# Antibody substitutions against a Thoeris anti-defense 2-like protein

The target was a Thoeris anti-defense 2-like domain-containing protein from Bacilli.

Target sequence: MNIREAIDIALPKGKAITRKEWQKEERMLWIIPTNTSACMILLSNREPVERKLLLGWQPTAEDLQADDWVTY

Starting antibody Fv, numbered sequentially along each chain: VH: QVQLVQSGAEVKETGESLNISCKVSGNSSTDYYISWVRQMPGNGLEWMGRIYLSNFKINYRPSFQGHVTISADKSTSTAYLQWRSLKASDTAMYYCARSPGSEDPRYINTYDLDIWGQGTMVTVSS VL: EIVMTQSPLTLPVTPGAPASISCRSSQSVLNSVGLHLLDWYLQKPGQSPQLLIYLGFMRLSGVPDRFSGSGSGTDFTLKISRVEAEDVGVYYCMQSVTGNDFGQGTRLEIK

Predicted complex (target, then binder):
């Protein structure tokens, strides 16, 4: 699905979205959509534990155009 | 990897002091919290408070403030739970547990207790 | 202080059957940035507690996918799709939005 469709599912549930490409490449990245000043929160299992949840994820144009978005 | 190793079991009498410890090994920085959790015999888990190892900031559950002292030694990566005068009602299992933390405002602290010590059994007889 | 109420307190389950544990908080566990600060822990007999689920839904690395968390606001559920013998123990929910408060525990038993 595209990112809009994924956000429509995940945002009301307070859950996460990811790309199939990220999971296939073992990047282990998840995006938690919010309507707060945090915007989109990046959850990364590749960061040191104390840096796991980063505010203000900045998507690339490729991320916005992708059709491999899935929900948690 | 990261391990929390607690001091051994204690058998004490009422009115005695006690200091139990929780040594953290394998953590690459001091950017973490150590919480203390009490489990009275046959009962559930009760959070007592936490200390941030980087700056020694302490947050107590109000019911425990003044009854125990939480402290740490950054150089040995060891947290402590201390009583000045033990009561029979202090008989319990005491766990330490780690939460990741950061002072960088770009990151969120969620205080999950992701790694636990083995527990220290404290028995206080009258 | 937020009161965390679990139901049921004892849950006998036939091996291979699903299980569901409810956790309700006296206040919202949603923080200012839109995260639900709600954890699930398992304490197996004679062991320390272990974290299973954080943020209400996210499995810790190494936790089997038969465990799932859901819910929002004040009402959360832990589900086990097929209970195994190794799942026996006491399950606790915990909030961490203001201090930390555990539920009273749910003892999962094999019948």
């Amino acid at each position: 699905m595209n990112i809009r469709e994924a956000i429509d599912i995940a945002l009301p549930k307070g859950k996460a979205i990811t790309r199939k490409e990220w999971q296939k490449e073992e990047r282990m990245l998840w995006i938690i959509p919010t309507n707060t000043s945090a915007c989109m929160i990046l959850l990364s299992n590749r960061e040191p534990v104390e840096r796991k949840l980063l505010l203000g994820w900045q998507p690339t144009a490729e991320d916005l155009q992708a059709d491999d978005w899935v929900t948690y | 990897q990261v391990q929390l190793v607690q001091s051994g079991a204690e058998v004490k009498e009422t009115g005695e002091s006690l200091n139990i410890s929780c040594k953290v090994s394998g953590n690459s920085s001091t950017d973490y919290y150590i919480s203390w959790v009490r489990q009275m015999p046959g009962n559930g888990l009760e959070w007592m408070g936490r200390i941030y190892l980087s700056n020694f900031k302490i947050n107590y559950r109000p019911s425990f403030q003044g009854h125990v002292t939480i402290s740490a030694d950054k150089s040995t990566s060891t947290a402590y739970l201390q009583w000045r005068s033990l009561k029979a009602s202090d008989t319990a299992m005491y766990y330490c547990a780690r939460s990741p933390g950061s002072e960088d405002p770009r990151y969120i602290n969620t205080y999950d207790l992701d790694i636990w010590g083995q527990g220290t059994m404290v028995t206080v007889s009258s | 202080e937020i009161v965390m109420t679990q139901s049921p307190l004892t849950l006998p389950v036939t091996p291979g059957a699903p299980a569901s544990i409810s956790c309700r908080s006296s206040q919202s566990v949603l923080n200012s940035v839109g995260l639900h600060l709600l954890d699930w822990y398992l304490q197996k007999p004679g062991q320390s507690p272990q974290l299973l689920i954080y943020l209400g839904f996210m499995r810790l690395s190494g936790v089997p996918d038969r465990f799932s968390g859901s819910g929002s606001g004040t009402d959360f559920t832990l589900k086990i799709s097929r209970v195994e013998a190794e799942d026996v123990g006491v399950y606790y929910c915990m909030q961490s939005v203001t201090g930390n408060d555990f539920g009273q525990g749910t003892r999962l038993e094999i019948k």

All structures and effects described here came from computational prediction, not from measurement.

## The heavy chain around target E50

Round 1 introduced heavy-chain S29N in CDR-H1, where the serine only grazed target E50. The predicted effect was neutral, so the starting design remained the parent, the best design so far. Asparagine grazed E50 too, and exchanging small polar residues at the rim probably mattered little.

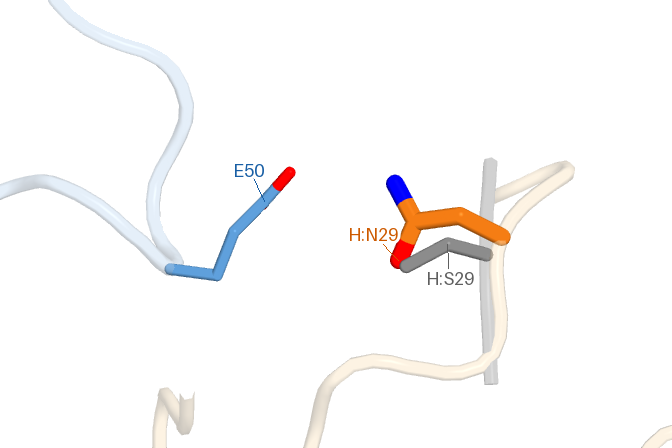
Heavy-chain S29N beside target E50, with the old side chain gray, the new one orange and target residues blue. Here and below, any dashes link polar atoms that lie close in one sampled model; the description keeps to bonds found in a majority of the models.

In round 2, heavy-chain S102G removed a CDR-H3 side chain that also lay just within reach of target E50. The variant underperformed in silico. Glycine made no lasting target contact, although heavy-chain I108 picked up target I41. The added backbone freedom may have loosened the loop.

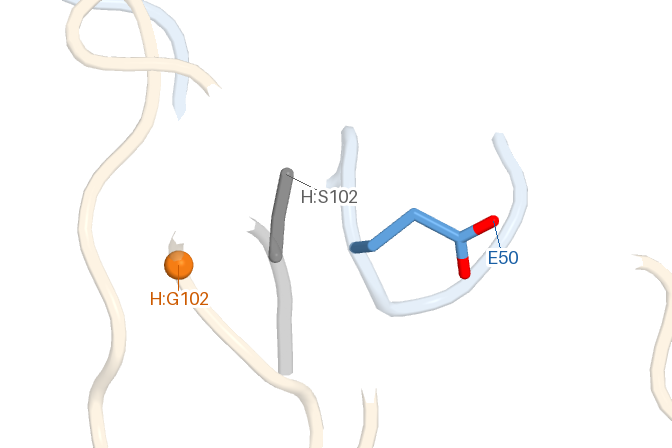
Heavy-chain S102G near target E50.

## The light-chain loops and neighboring CDR-H3

Round 3 tested light-chain F57H in CDR-L2, where phenylalanine rested against target K15, A16 and Y72. The result was a large predicted loss, and the antibody could no longer be placed reliably. Histidine is aromatic but smaller and more polar, which suggests that this patch needed a broad hydrophobic ring.

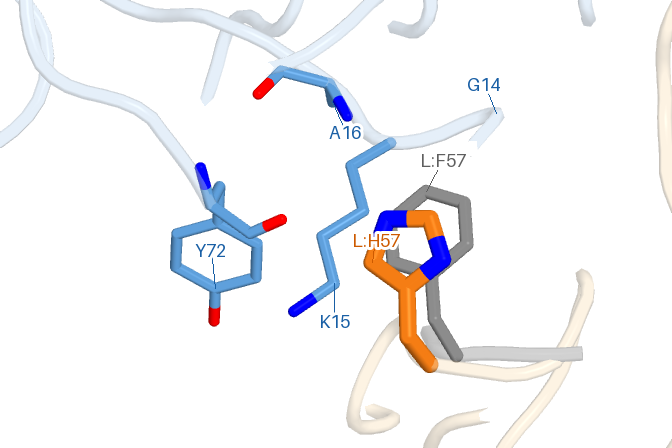
Light-chain F57H with target G14, K15, A16 and Y72.

Round 4 combined heavy-chain S102I, at the margin of target E50, with light-chain L35G in CDR-L1, where leucine lay against target I32 and I41. The predicted effect was strongly negative, leaving no dependable model of the complex. Stripping the leucine from a hydrophobic patch was a plausible cause, though S102I may have contributed.

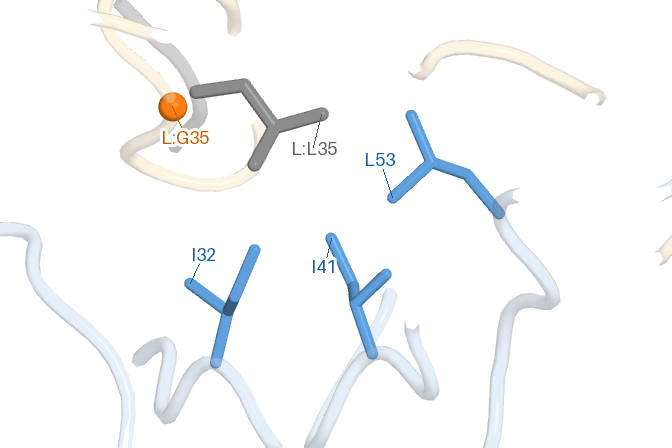
Light-chain L35G, laid onto the parent's pose, with target I32, I41 and L53.

Round 5 paired heavy-chain G101K with light-chain R59L. The glycine skirted target E50, and the arginine had a backbone hydrogen bond to target Y72. The variant performed about as well as the parent in silico and was not adopted. Lysine barely reached E50, and leucine lost the bond to Y72. Meanwhile heavy-chain S102 packed against E50 and hydrogen-bonded to its backbone, and heavy-chain T110 met target K52, so gains and losses may have canceled.

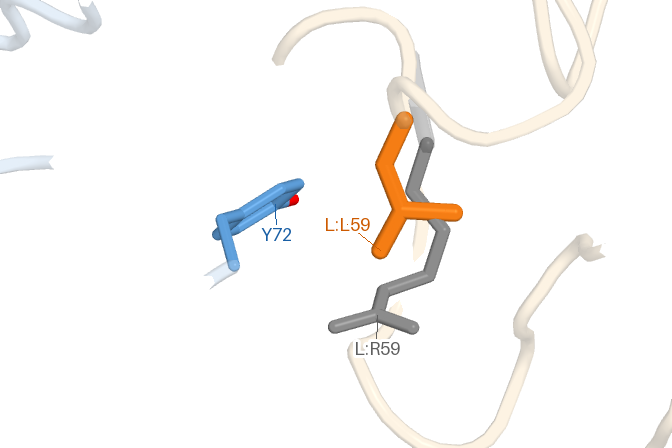
Light-chain R59L beside target Y72.

In round 6, heavy-chain T110S shortened a residue that brushed target L53, while light-chain L35H replaced the leucine on target I32 and I41. A large predicted loss followed, with no trustworthy binding geometry. As in round 4, the result was consistent with a need for an aliphatic side chain at light-chain position 35, but neither round isolated it.

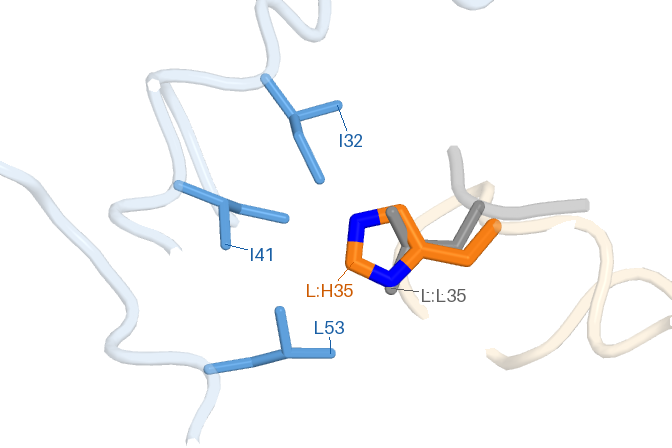
Light-chain L35H with target I32, I41 and L53.

Round 7 made light-chain L60Q, at a CDR-L2 position with no persistent target contact. It gave a predicted gain and became the parent. Glutamine also stayed clear of the target, but heavy-chain I108 now reached target I41 and light-chain F57 reached target I32, while light-chain R59 lost its bond to target Y72. The benefit was presumably indirect, perhaps a small change in how the loops settled.

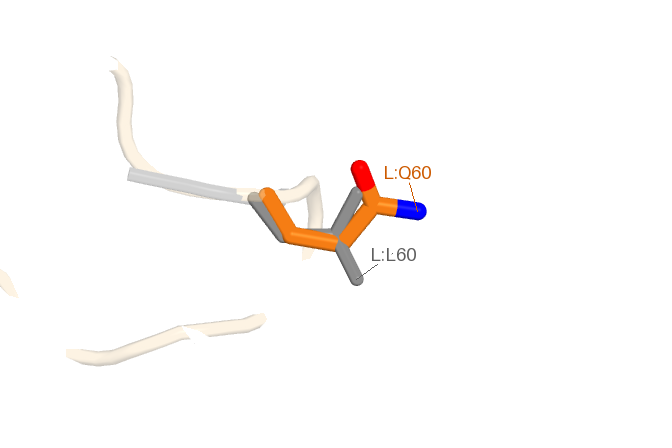
Light-chain L60Q, with no target residue close enough to be drawn.

Round 8 joined heavy-chain I108F to light-chain F57V. The CDR-H3 isoleucine lay against target I41, L53 and L55 and shared a main-chain hydrogen bond with L53, while the phenylalanine covered target K15, A16, I32 and Y72. The pair underperformed in silico. Heavy-chain F108 kept the bond but lost I41, and light-chain V57 retained only K15. Light-chain Y54 packing on target L43 and a restored bond from light-chain R59 to Y72 apparently did not make up for the lost hydrophobic contact.

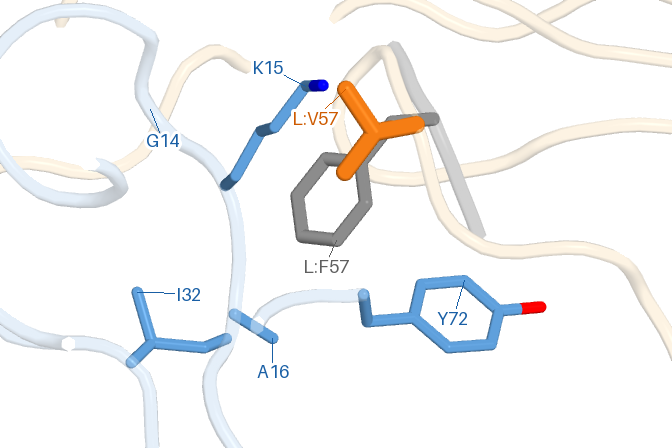
Light-chain F57V with target G14, K15, A16, I32 and Y72.

Round 9 brought together heavy-chain R106F, at a residue bonded to target L55 through the main chain, and light-chain F57D, at the ring covering target K15, A16, I32 and Y72. The predicted effect was strongly negative, and no convincing complex emerged. Aspartate might have complemented K15 in charge, but it could not supply the ring's nonpolar surface. The share due to R106F remained unknown.

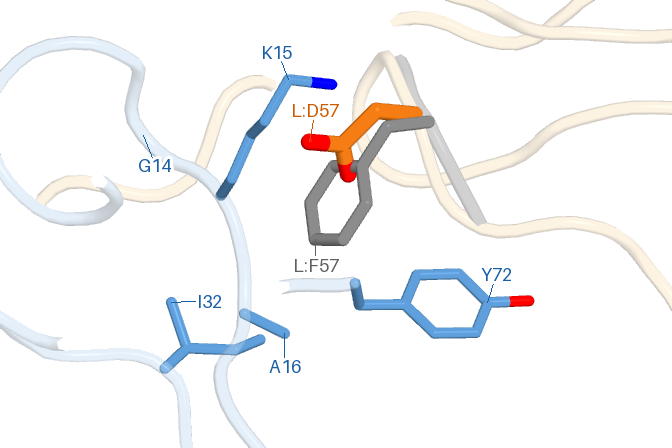
Light-chain F57D with target G14, K15, A16, I32 and Y72.

Round 10 made two light-chain substitutions, Y54L in the framework and R59K. In this parent, the tyrosine only brushed target L43 and K52, and the arginine only brushed target Y72. The outcome was a predicted loss. Leucine retained a faint contact with K52 and lysine with Y72, while heavy-chain S102 packed against target E50. These small shifts did not clearly explain the result.

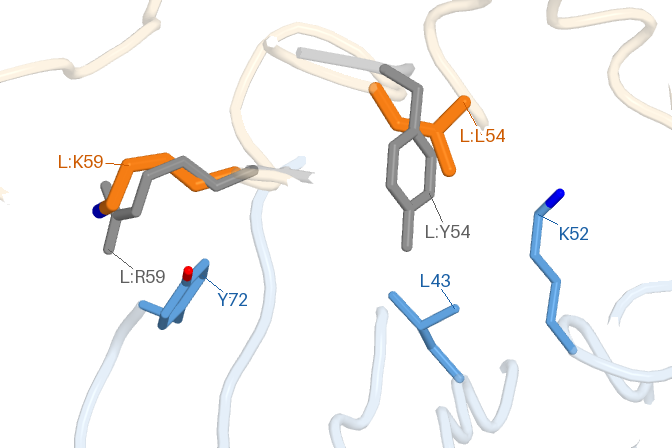
Light-chain Y54L and R59K with target L43, K52 and Y72.

## The target strand at L53–L55 and nearby loops

Round 11 combined heavy-chain T110I with light-chain V33Y. The threonine scarcely met target L53, while the CDR-L1 valine touched target A38 and I41 and had a backbone hydrogen bond to target T36. The variant outperformed the parent in silico, and both substitutions were carried forward. Isoleucine packed against L53, and tyrosine kept the T36 bond and A38 contact while exchanging I41 for target L55. Light-chain R59 regained its bond to target Y72, and light-chain F57 left target I32. Better coverage of the strand's leucines probably helped, though the credit could not be divided.

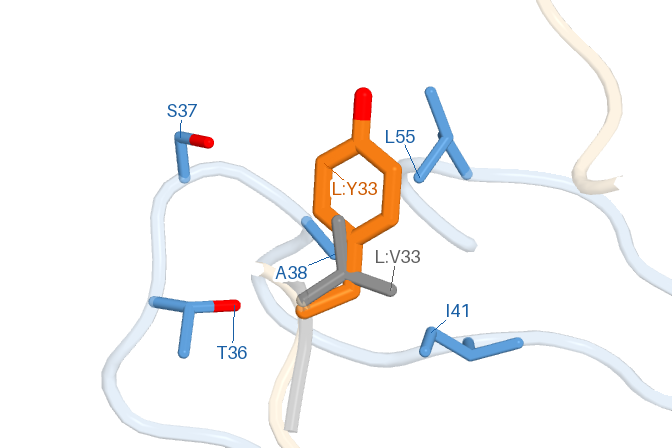
Light-chain V33Y with target T36, S37, A38, I41 and L55.

Round 12 introduced heavy-chain P105Y and I108V. The proline grazed target L55, and the isoleucine lay across target I41, L53 and L55. This produced a large predicted loss. Tyrosine still only grazed L55, and valine kept its main-chain bond to L53 but fell short of I41. Light-chain Y33 lost its bond to target T36, and heavy-chain D31 no longer held its like charge near target E50. Reduced packing or the loss of proline's rigidity could have been responsible.

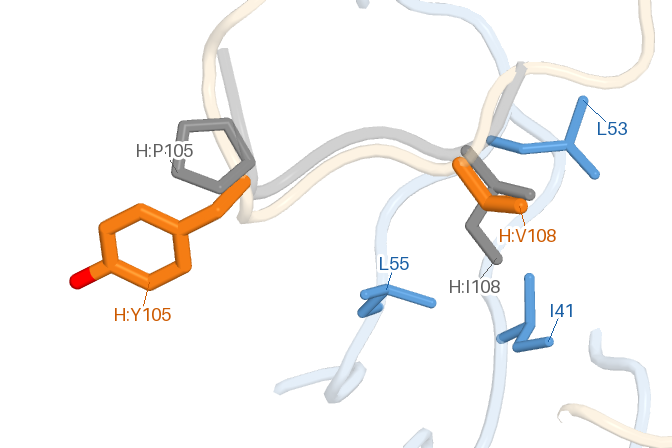
Heavy-chain I108V and P105Y with target I41, L53 and L55.

In round 13, light-chain G34D was paired with light-chain R59L. The CDR-L1 glycine barely reached target T36, and the arginine had its backbone bond to target Y72. The predicted effect was positive, and the pair entered the parent. Aspartate packed against T36, although light-chain Y33 lost its bond there and leucine only skimmed Y72. A polar side chain may have suited this threonine-bearing loop, but neither substitution was tested alone.

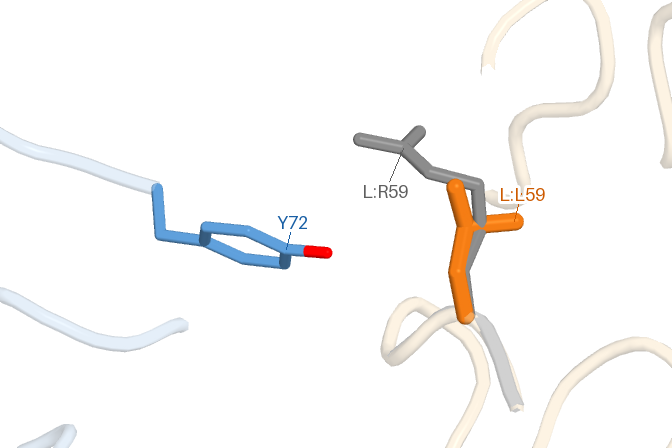
Light-chain R59L next to target Y72.

Round 14 tested heavy-chain R98K and R106V. The first arginine lay at the fringe of target V49, and the second bonded to target L55 through the main chain. The variant greatly underperformed in silico. Lysine stayed at the fringe, valine kept the bond and added target L54, and light-chain L59 gained a backbone bond to target Y72. However, heavy-chain P100 lost its packing on target E50, and heavy-chain D31 no longer had its charge close to it. CDR-H3 may have shifted, but the contacts did not account for so large a loss.

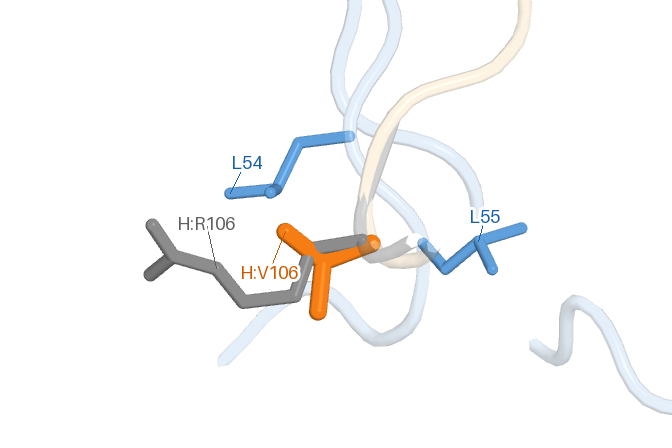
Heavy-chain R106V with target L54 and L55.

Round 15 made heavy-chain Y107H and I108Y. The original tyrosine rested on target R51 and L54, and the isoleucine on target I41, L53 and L55. The pair caused a large predicted loss. Histidine kept L54 but traded R51 for target K52, and the new tyrosine kept its main-chain bond to L53 while packing only on L55. Heavy-chain D31 left target E50, and heavy-chain D112 lost a salt bridge to K52. Main-chain pairing seemed insufficient without well-fitting side chains.

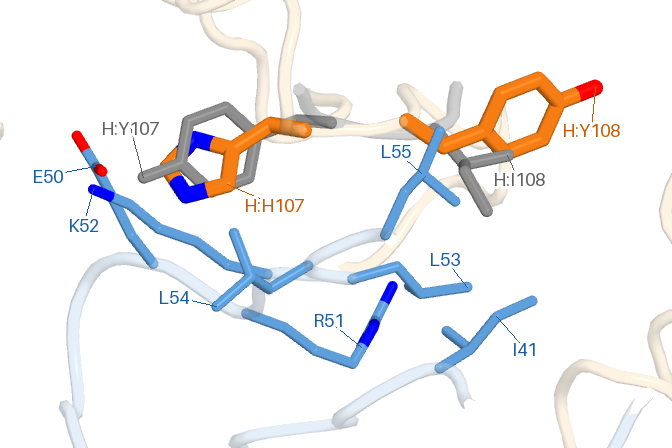
Heavy-chain I108Y and Y107H with target I41 and E50 through L55.

## The target loops at V49, T36 and K15

Round 16 combined heavy-chain P100L, at the proline against target V49 and E50, with light-chain D34E, at the aspartate against target T36. The predicted effect was negative. Leucine held only V49, and glutamate still met T36. Light-chain L59 gained a backbone bond to target Y72, but the salt bridge from heavy-chain D112 to target K52 disappeared. Proline may have helped hold CDR-H3 in position, although D34E could also have contributed.

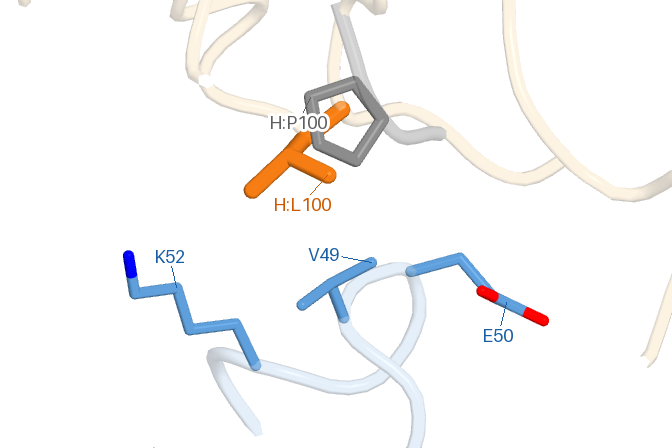
Heavy-chain P100L with target V49, E50 and K52.

Round 17 introduced light-chain Y33G and F57L, replacing the rings on target A38 and L55 and on target K15, A16 and Y72, respectively. A large predicted loss resulted, and the antibody's placement became uncertain. Removing both rings probably sacrificed too much packing.

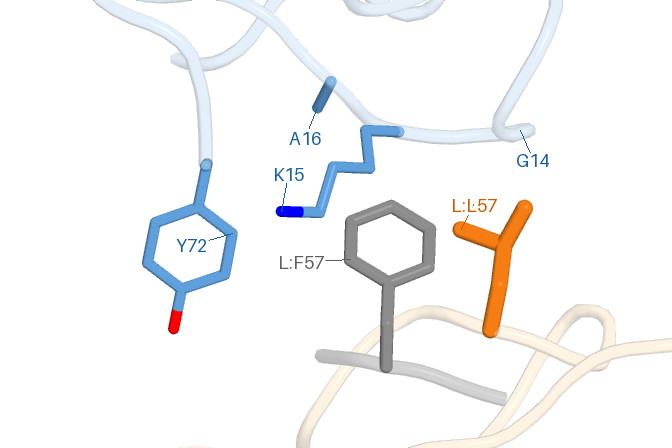
Light-chain F57L with target G14, K15, A16 and Y72.

## The complex and the target's preferences

The best design came from round 13 and carried heavy-chain T110I with light-chain V33Y, G34D, R59L and L60Q. It far outperformed the starting design in silico, and its interface was predicted with confidence.

Final sequence: VH: QVQLVQSGAEVKETGESLNISCKVSGNSSTDYYISWVRQMPGNGLEWMGRIYLSNFKINYRPSFQGHVTISADKSTSTAYLQWRSLKASDTAMYYCARSPGSEDPRYINIYDLDIWGQGTMVTVSS VL: EIVMTQSPLTLPVTPGAPASISCRSSQSVLNSYDLHLLDWYLQKPGQSPQLLIYLGFMLQSGVPDRFSGSGSGTDFTLKISRVEAEDVGVYYCMQSVTGNDFGQGTRLEIK

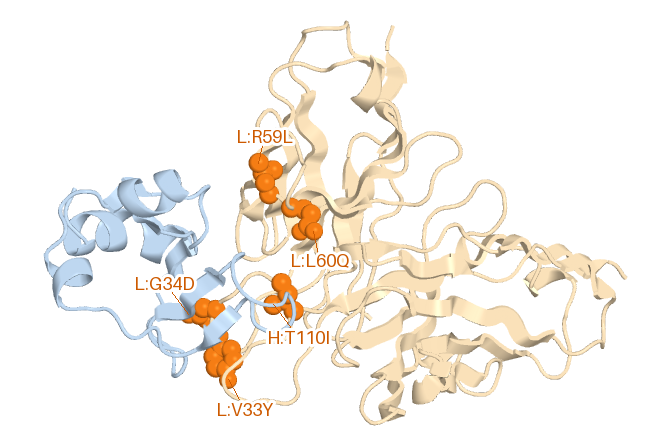
The final complex, with the target pale blue, the antibody pale orange and side chains differing from the start shown as orange spheres.

The predictions favored a CDR-H3 that paired with the target strand through the backbones of heavy-chain R106 and I108. Around it they favored hydrophobic cover, with heavy-chain Y107 on target R51 and L54, heavy-chain I110 on target L53, and light-chain Y33 on target A38 and L55. Isoleucine appeared to suit heavy-chain position 108, since smaller and larger replacements alike lost target I41, though always in paired substitutions. At the polar margins, the best design placed heavy-chain P100 on target V49 and E50, heavy-chain D112 opposite target K52, and light-chain D34 on target T36.

The clearest preference was for phenylalanine at light-chain position 57, against target K15, A16 and Y72. Every variant replacing it underperformed, including histidine alone. The models also favored an aliphatic light-chain L35 on target I32 and I41. Light-chain L55 on target L53 and light-chain M58 on target W30, L43 and Y72 added further nonpolar contact but were never varied. Light-chain Q60 was preferred over leucine without touching the target. Overall, the predictions argued against shrinking the light-chain hydrophobic anchors or making them polar, and against adding glycine or removing proline in CDR-H3.